Minibinder variants against a clostridial arginine repressor

The starting design is an 82-residue minibinder that lays two helices and their connecting loop against its target, the arginine repressor from Clostridia.

Target sequence: MKRARQQKILEIIRSRPVASQQELVEELRKAGFNVTQATVSRDLKELRLVKVATEEGWRYALPATELPAQEEKLRQLVQSAVVGIEVSGNLVVVKTLPGAAQGVASAVDRANWPEVIGTVAGDDTFIVVVRSARGLAQAVKARLYNLAFGER

Starting design: SEAILARFRRNMSRNRRYHQSNMDYVAEMRRYAREEGDGEGDEEALAEALRFIDEMEEEANEQFRVLALQLILEAEAELANQ

Structure prediction before any mutation:
Amino acid sequence: MKRARQQKILEIIRSRPVASQQELVEELRKAGFNVTQATVSRDLKELRLVKVATEEGWRYALPATELPAQEEKLRQLVQSAVVGIEVSGNLVVVKTLPGAAQGVASAVDRANWPEVIGTVAGDDTFIVVVRSARGLAQAVKARLYNLAFGER
Amino acid sequence: SEAILARFRRNMSRNRRYHQSNMDYVAEMRRYAREEGDGEGDEEALAEALRFIDEMEEEANEQFRVLALQLILEAEAELANQ
């Protein structure tokens, strides 16, 4: 059954790192599911599973589960280190405590905000490159401001 | 089993709060997009921004549904293993 197969996929990725679809196919077959790589590929899409970097290497993870945790980590870093936020066109310029810019910028990237193209960090300043559509840079500033200062 | 259900309820509540936060942010983005331009020539730029924001809203709703599914599947598996 599709539900049972998808349940097993989630059990497998939670119990140990799985870095490829072929590994997942093999584990599912060991569990008694007769599956192809195409079936597993569709399951990964339906479950929204992606490969993520961890301290222990690459593994499949459910991004919906990871997104609340990544947002909380970003909140903690932004609250501890951000001292100023300004918009310039489609760029959001973020000032931090000395040495903190790379860590905060990395956390913004890992939050996987679709309106954010990416970041570039120096020592005490990083730049968030925002998609150039109307209003998005101001919205990103407001989002970062709310994380940093807890008000909205 | 009470512990399993309690954890499920806590995680689902967190999922709902995260989703509400995303919906609030979507509303904020729409507000900024509408407020930045007043001229008649801005209709195409506004429409483009609103299409992007609509896609973000759809993605946030899908994220909510997928995490809810994962939480249900995890709780069912844990209850079956009691």

Every structure and binding effect here is computed rather than measured.

The binder's first helix sets Tyr18 against target Leu67 and Pro68, and Tyr25, Met29 and Tyr32 around target Ala139. The loop meets target Arg134. The second helix runs past target Pro114 and Arg48 to the target's N-terminal helix. All mutations are in the binder, and each step starts from the best design so far.

Step 1. Would you expect Phe52Met to help this binder engage the target?

Prediction: No, engagement seems unaffected. In the second helix, Phe52 lies against target Pro114, Glu115, Arg131 and Leu136. Methionine keeps Arg131 and reaches target Ala133, a different fit with no evident advantage. Phe52 stays.

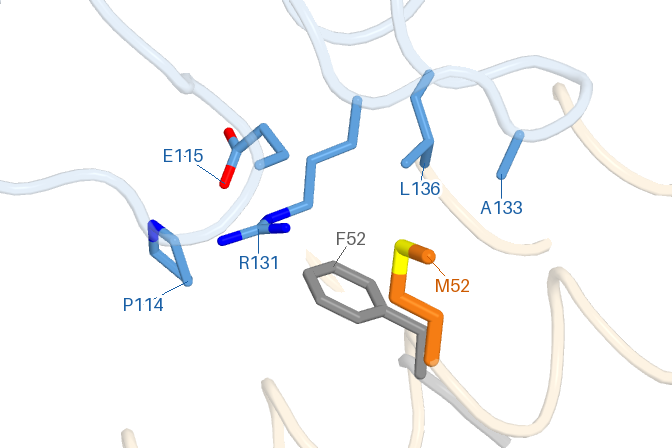
Phe52Met by target Pro114, Arg131 and Ala133, with the old side chain gray, the new one orange and target residues blue. The close-ups each come from a single predicted structure, whose polar contacts are dashed; some don't hold up in repeat predictions, and the text doesn't count them.

Step 2. Where does Tyr25His/Met56Val belong: stronger binder, weaker binder, or no change?

Prediction: Stronger binder. His25 preserves tyrosine's hydrogen bond to target Glu115 and its packing against target Ala139 and Arg143. Val56, like methionine, rests on target Pro114. Binder Ser21 gains a hydrogen bond to target Glu71. The smaller side chains may let the helices settle better, though neither can be credited alone. Both carry forward.

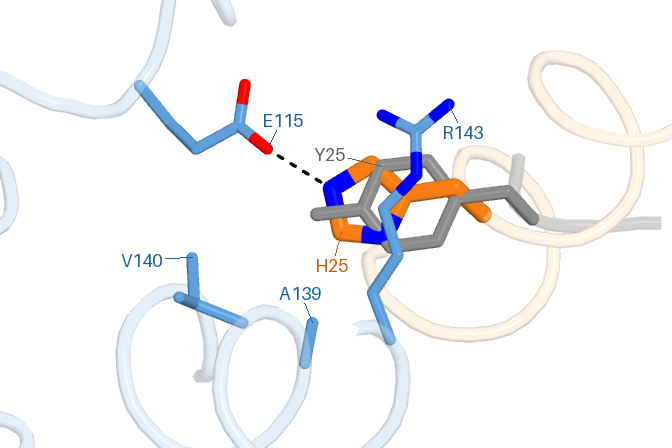
Tyr25His beside target Glu115, Ala139 and Arg143.

Step 3. How does Asn22Val stack up against the best design so far?

Prediction: Roughly level. Asn22, in the first helix, hydrogen-bonds to target Arg143, which valine only grazes. That bond appears dispensable, but Asn22 stays.

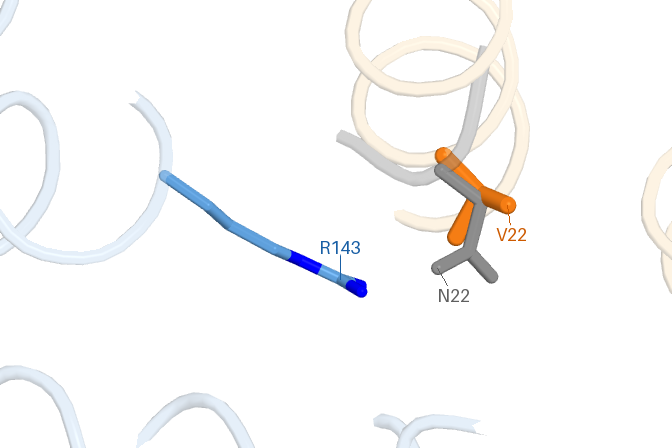
Asn22Val beside target Arg143.

Step 4. Is binding worse or better with Ala33Arg?

Prediction: Worse. Near the end of the first helix, the Ala33 backbone hydrogen-bonds to target Arg134. Arginine loses this bond and hardly reaches the target. Its bulk or positive charge may disturb the fit, and it is dropped.

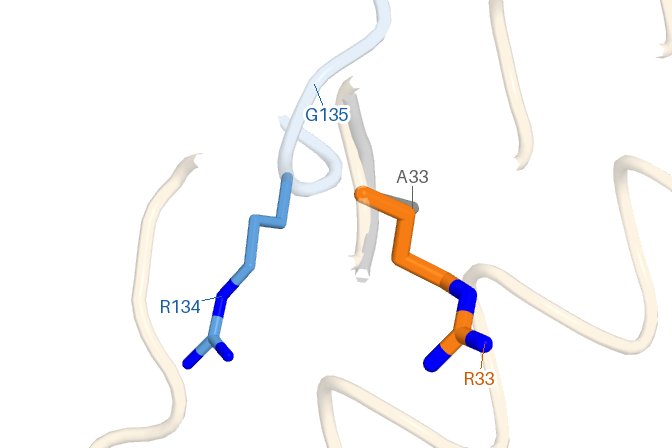
Ala33Arg near target Arg134 and Gly135.

Step 5. Should His25Lys/Glu62Gln help the binder engage?

Prediction: No, it should hinder engagement severely. His25 had hydrogen-bonded to target Glu115, and Glu62 had leaned on target Arg48. The variant cannot be placed reliably, so no new contacts show which mutation is responsible. Neither is kept.

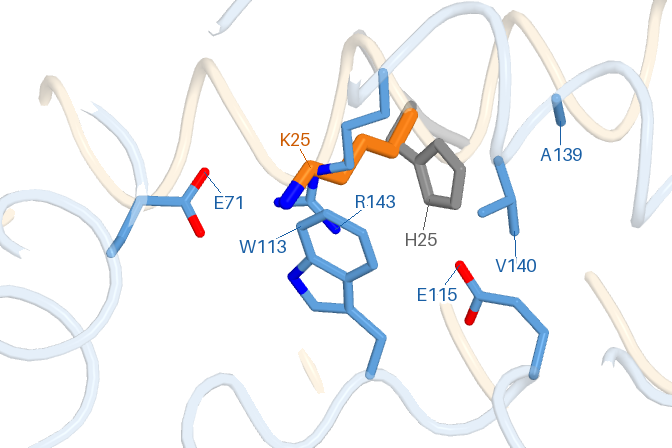
His25Lys overlaid on the earlier pose, near target Glu115, Ala139 and Arg143.

Step 6. Does Asp42Leu/Glu74Arg give a stronger binder, a weaker one, or no change?

Prediction: A far weaker binder. Previously, the backbone of loop residue Asp42 bonded to target Arg134, and Glu74 formed a salt bridge with target Arg14. No dependable binding arrangement emerges now. Facing arginines may repel, but the loop mutation could also matter. Both are discarded.

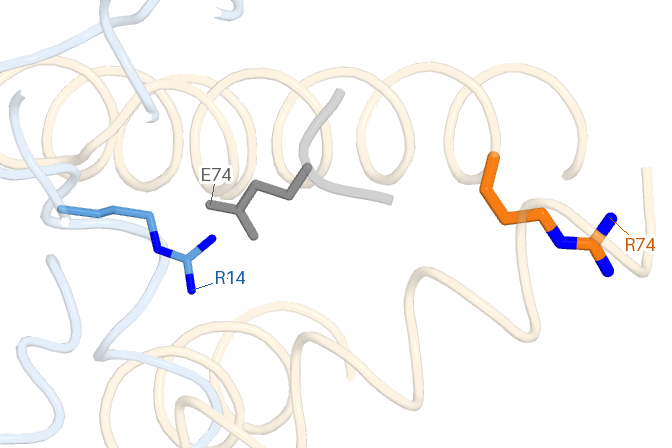
Glu74Arg overlaid on the earlier pose, beside target Arg14.

Step 7. How does Phe52Leu compare with the best design so far?

Prediction: Roughly level. Leucine holds target Arg131 and Leu136 but gives up Pro114 and Glu115. The binder shifts, and its Glu59 trades a salt bridge with target Arg48 for contact with Pro114. These changes may offset each other. Phe52 remains.

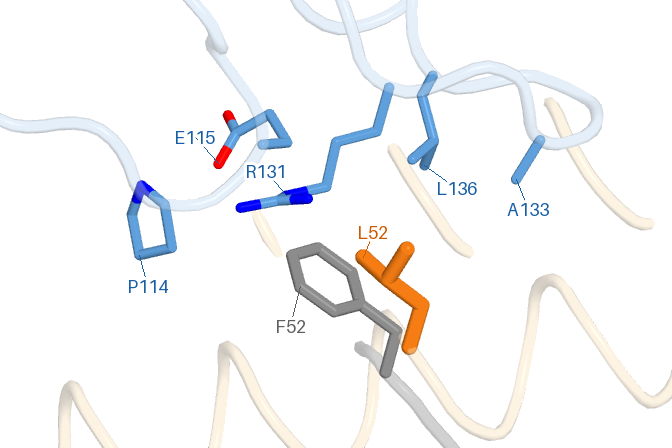
Phe52Leu among target Pro114, Arg131 and Leu136.

Step 8. Does Asn15Leu make binding worse or better?

Prediction: Better. Asn15, in the first helix, has no steady target contact, and leucine only brushes target Ala64 and Pro68. Elsewhere, binder Leu67 and Leu71 gain contact with target Pro63 and Ala64, and binder Glu78 pairs with target Arg14. The benefit may be indirect, since leucine favors helices more than asparagine does. Leu15 carries forward.

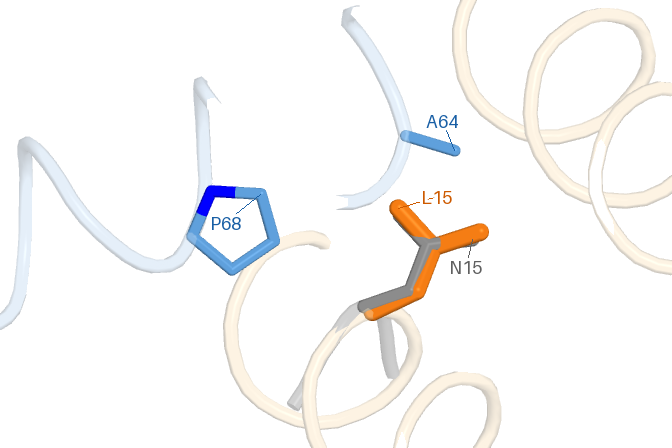
Asn15Leu near target Ala64 and Pro68.

Step 9. Would you expect Arg34Ile to aid engagement?

Prediction: No, engagement seems unaffected. At the end of the first helix, Arg34 only skims target Arg134, and isoleucine makes no lasting contact. Little seems at stake, and Arg34 stays.

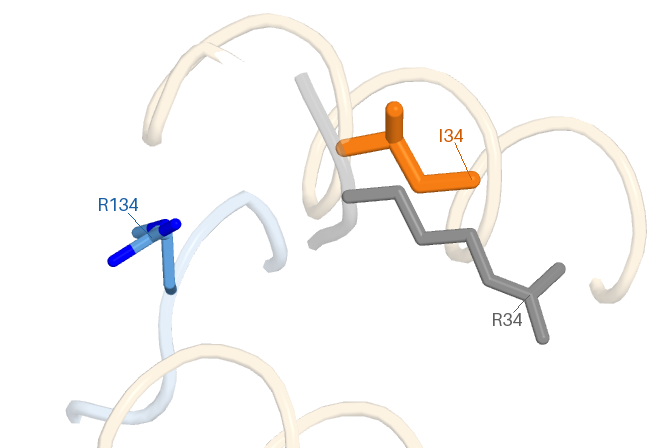
Arg34Ile near target Arg134.

Step 10. Which bin fits Val56Tyr: stronger binder, weaker binder, or no change?

Prediction: No change. Tyrosine keeps valine's contact with target Pro114 and adds hydrogen bonds to target Glu115 and Arg143, while binder Met29 loses touch with Glu115. The new bonds may only repay lost packing and displaced water. Val56 stays.

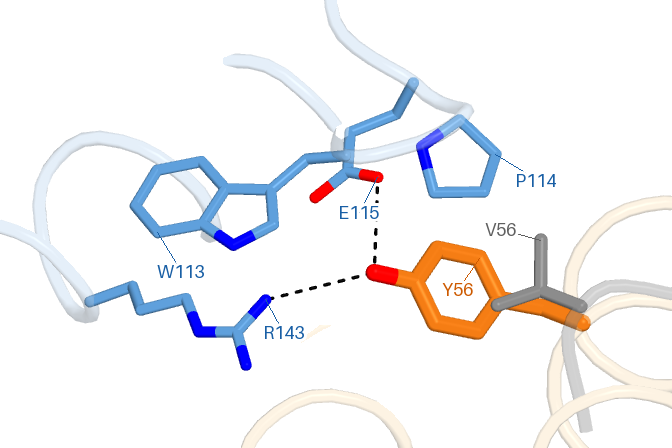
Val56Tyr beside target Pro114, Glu115 and Arg143.

Step 11. How does Ala33Asp fare against the best design so far?

Prediction: Behind it. Aspartate keeps the backbone bond to target Arg134 and adds a salt bridge, yet binder Ala49 and Ile53 lose their packing against target Arg134 and Leu136. With both charges unfavorable here, size is a plausible cause. Ala33 stays.

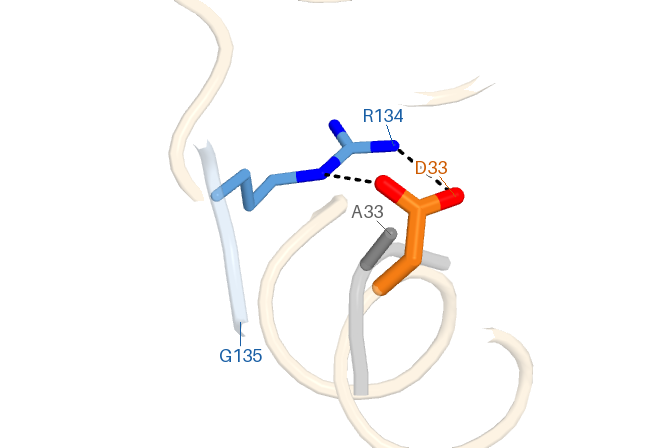
Ala33Asp near target Arg134 and Gly135.

Step 12. Is binding worse or better with Tyr18Phe?

Prediction: Neither; unchanged. Both rings lie against target Leu67, Pro68 and Glu71, suggesting that the hydroxyl adds little. Tyr18 is retained.

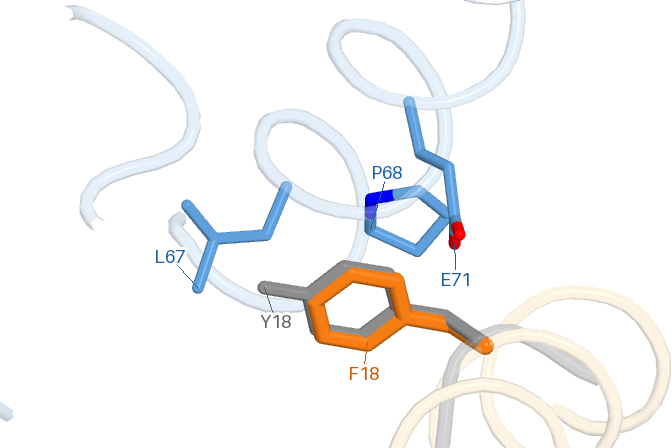
Tyr18Phe beside target Leu67, Pro68 and Glu71.

Step 13. Is Gln70Arg likely to help the binder engage?

Prediction: No, engagement looks much the same. From the second helix, Gln70 hydrogen-bonds to the target backbone at Leu47 and Ala64. Arginine bonds to that backbone at Leu47, Arg48 and Pro63, and also to target Thr65. Binder Leu67 and Leu71 lose packing, perhaps cancelling the gain. Gln70 stays.

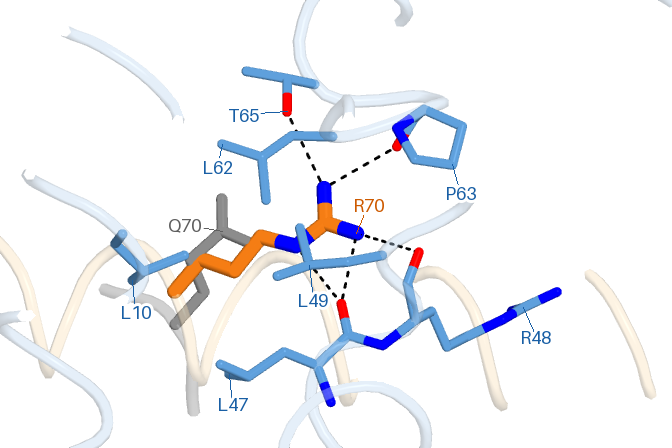
Gln70Arg among target Leu47, Arg48, Pro63 and Thr65.

Step 14. Is the Val66Ile variant a stronger binder, a weaker one, or unchanged?

Prediction: Unchanged. Either branched side chain reaches from the second helix to target Leu47 and Arg48, so the extra carbon finds no new partner. Val66 remains.

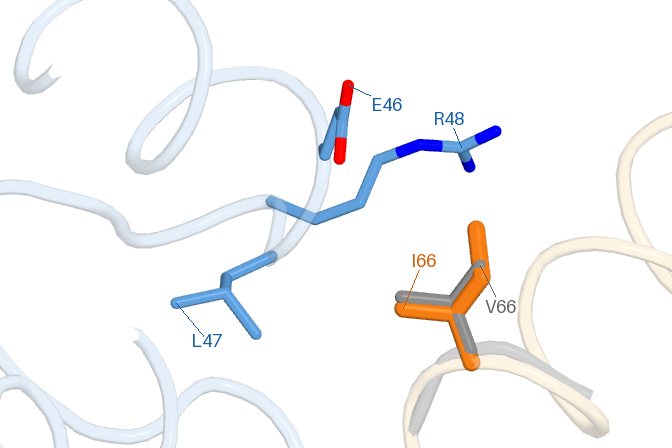
Val66Ile beside target Leu47 and Arg48.

Step 15. Where does Glu74Leu stand against the best design so far?

Prediction: Ahead of it. Leucine gives up the salt bridge to target Arg14 and nestles against target Leu10, Glu11 and Arg14. Binder Leu73 and Ala77 gain contacts along the same target helix. A nonpolar side chain probably suits Leu10 and the carbon stems of its charged neighbors, while binder Glu78 still pairs with target Arg14. Leu74 carries forward.

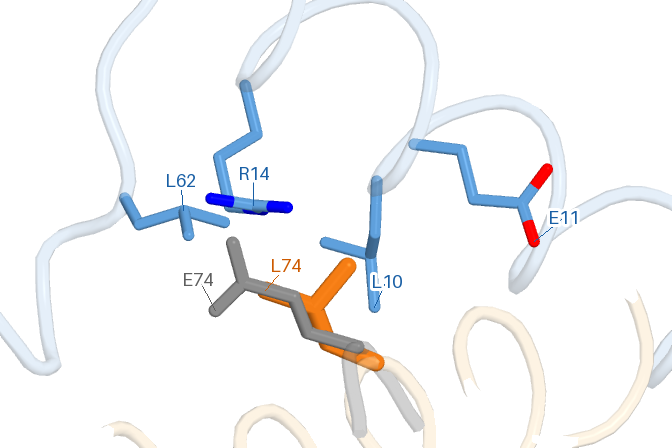
Glu74Leu beside target Leu10, Glu11 and Arg14.

Step 16. Does binding get worse or better with Gly41Tyr/Ala49Arg?

Prediction: Far worse. Gly41, in the loop, had no steady target contact, while Ala49 sat against target Arg134. The variant's placement is too uncertain to interpret. Arginine may crowd and repel Arg134, or the loop may need glycine's flexibility. Neither mutation is kept.

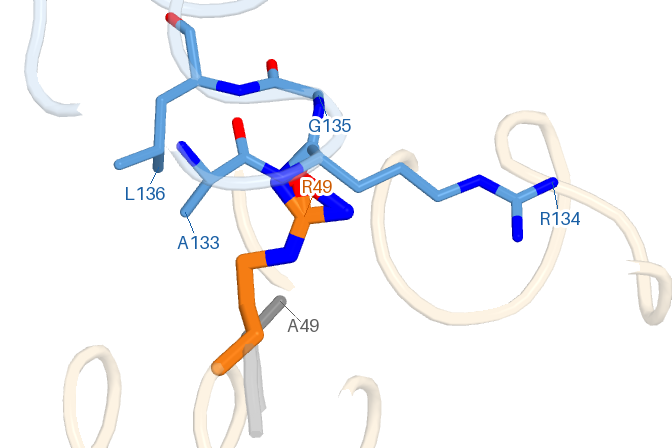
Ala49Arg near target Ala133, Arg134 and Leu136.

Step 17. Would Glu36Tyr help the binder engage the target?

Prediction: No, engagement seems unaffected. In the loop, Glu36 makes backbone-mediated hydrogen bonds with target Arg134 and Gly135. Tyrosine instead leans on target Arg134 and Gln138, apparently an even exchange. Glu36 stays.

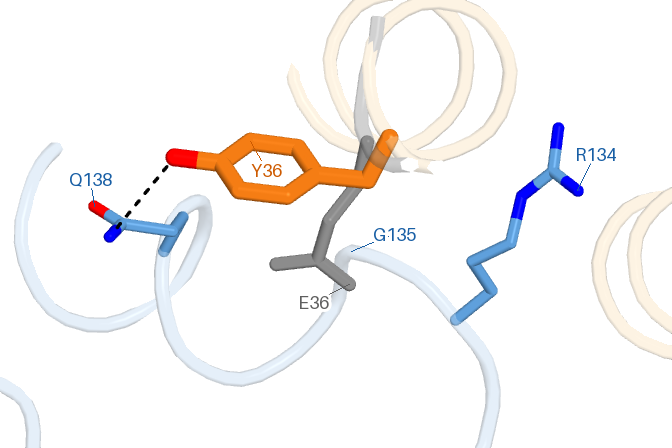
Glu36Tyr beside target Arg134, Gly135 and Gln138.

Step 18. How would you sort Leu46Pro/Glu76Ser: stronger binder, weaker binder, or no change?

Prediction: A much weaker binder. Leu46 had rested on target Arg134, while Glu76 had a salt bridge to target Arg3 and a hydrogen bond to target Gln7. Neither replacement keeps steady contact, and proline may also distort the second helix. The effects cannot be separated, and both mutations are dropped.

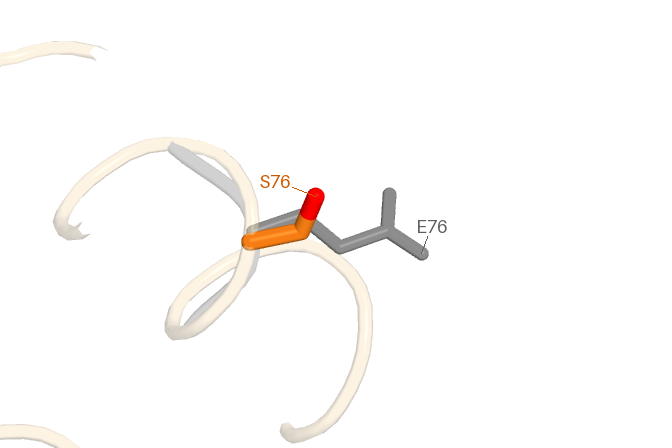
Glu76Ser, with the old binder overlaid on the new pose and no target residue near enough to draw.

Step 19. How does Asn81Arg measure up to the best design so far?

Prediction: Roughly level. Near the binder's C-terminus, a hydrogen bond to target Glu11 becomes a salt bridge. Competition from water may limit its value. Asn81 stays.

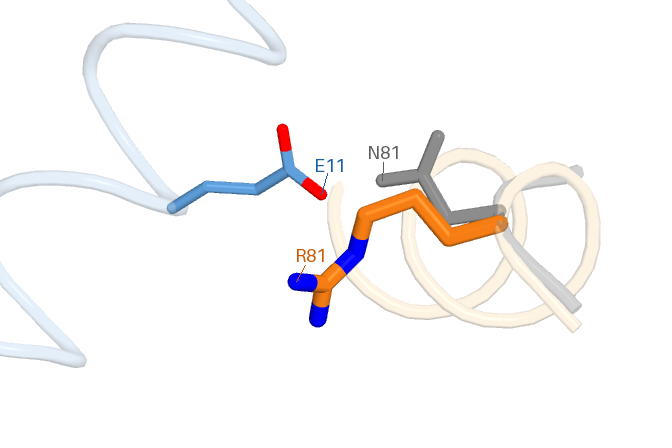
Asn81Arg beside target Glu11.

The best design overall carries Asn15Leu/Tyr25His/Met56Val/Glu74Leu. It is predicted to bind far better than the start, and its interface is modelled with confidence.

Final design: SEAILARFRRNMSRLRRYHQSNMDHVAEMRRYAREEGDGEGDEEALAEALRFIDEVEEEANEQFRVLALQLILLAEAELANQ

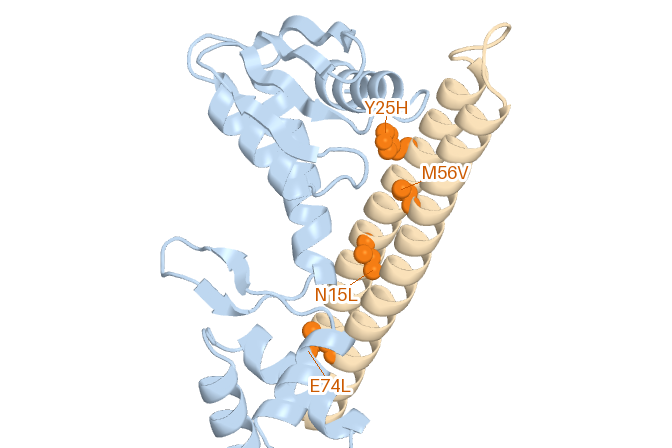
The final complex, with the target pale blue, the binder pale orange and side chains that differ from the start as orange spheres.

The predictions favor a binder that packs closely along both helices. On the first, that means an aromatic ring at 18, leucine at 15, and Met29 and Tyr32 against target Ala139. Histidine at 25, facing target Glu115, is favored jointly with valine at 56 on target Pro114. On the second helix, positions 52 and 66 accept the nonpolar alternatives tried, while 74 prefers leucine against target Leu10, with nearby Glu76 and Glu78 pairing with target Arg3 and Arg14.

Around target Arg134, the predictions favor keeping binder Ala33 small. On the less certain evidence of paired mutations, they also argue against lysine at 25, arginine at 49 or 74, proline at 46 and bulky replacements at 41 or 42. Extra hydrogen bonds or salt bridges bring no predicted gain where packing is lost in return.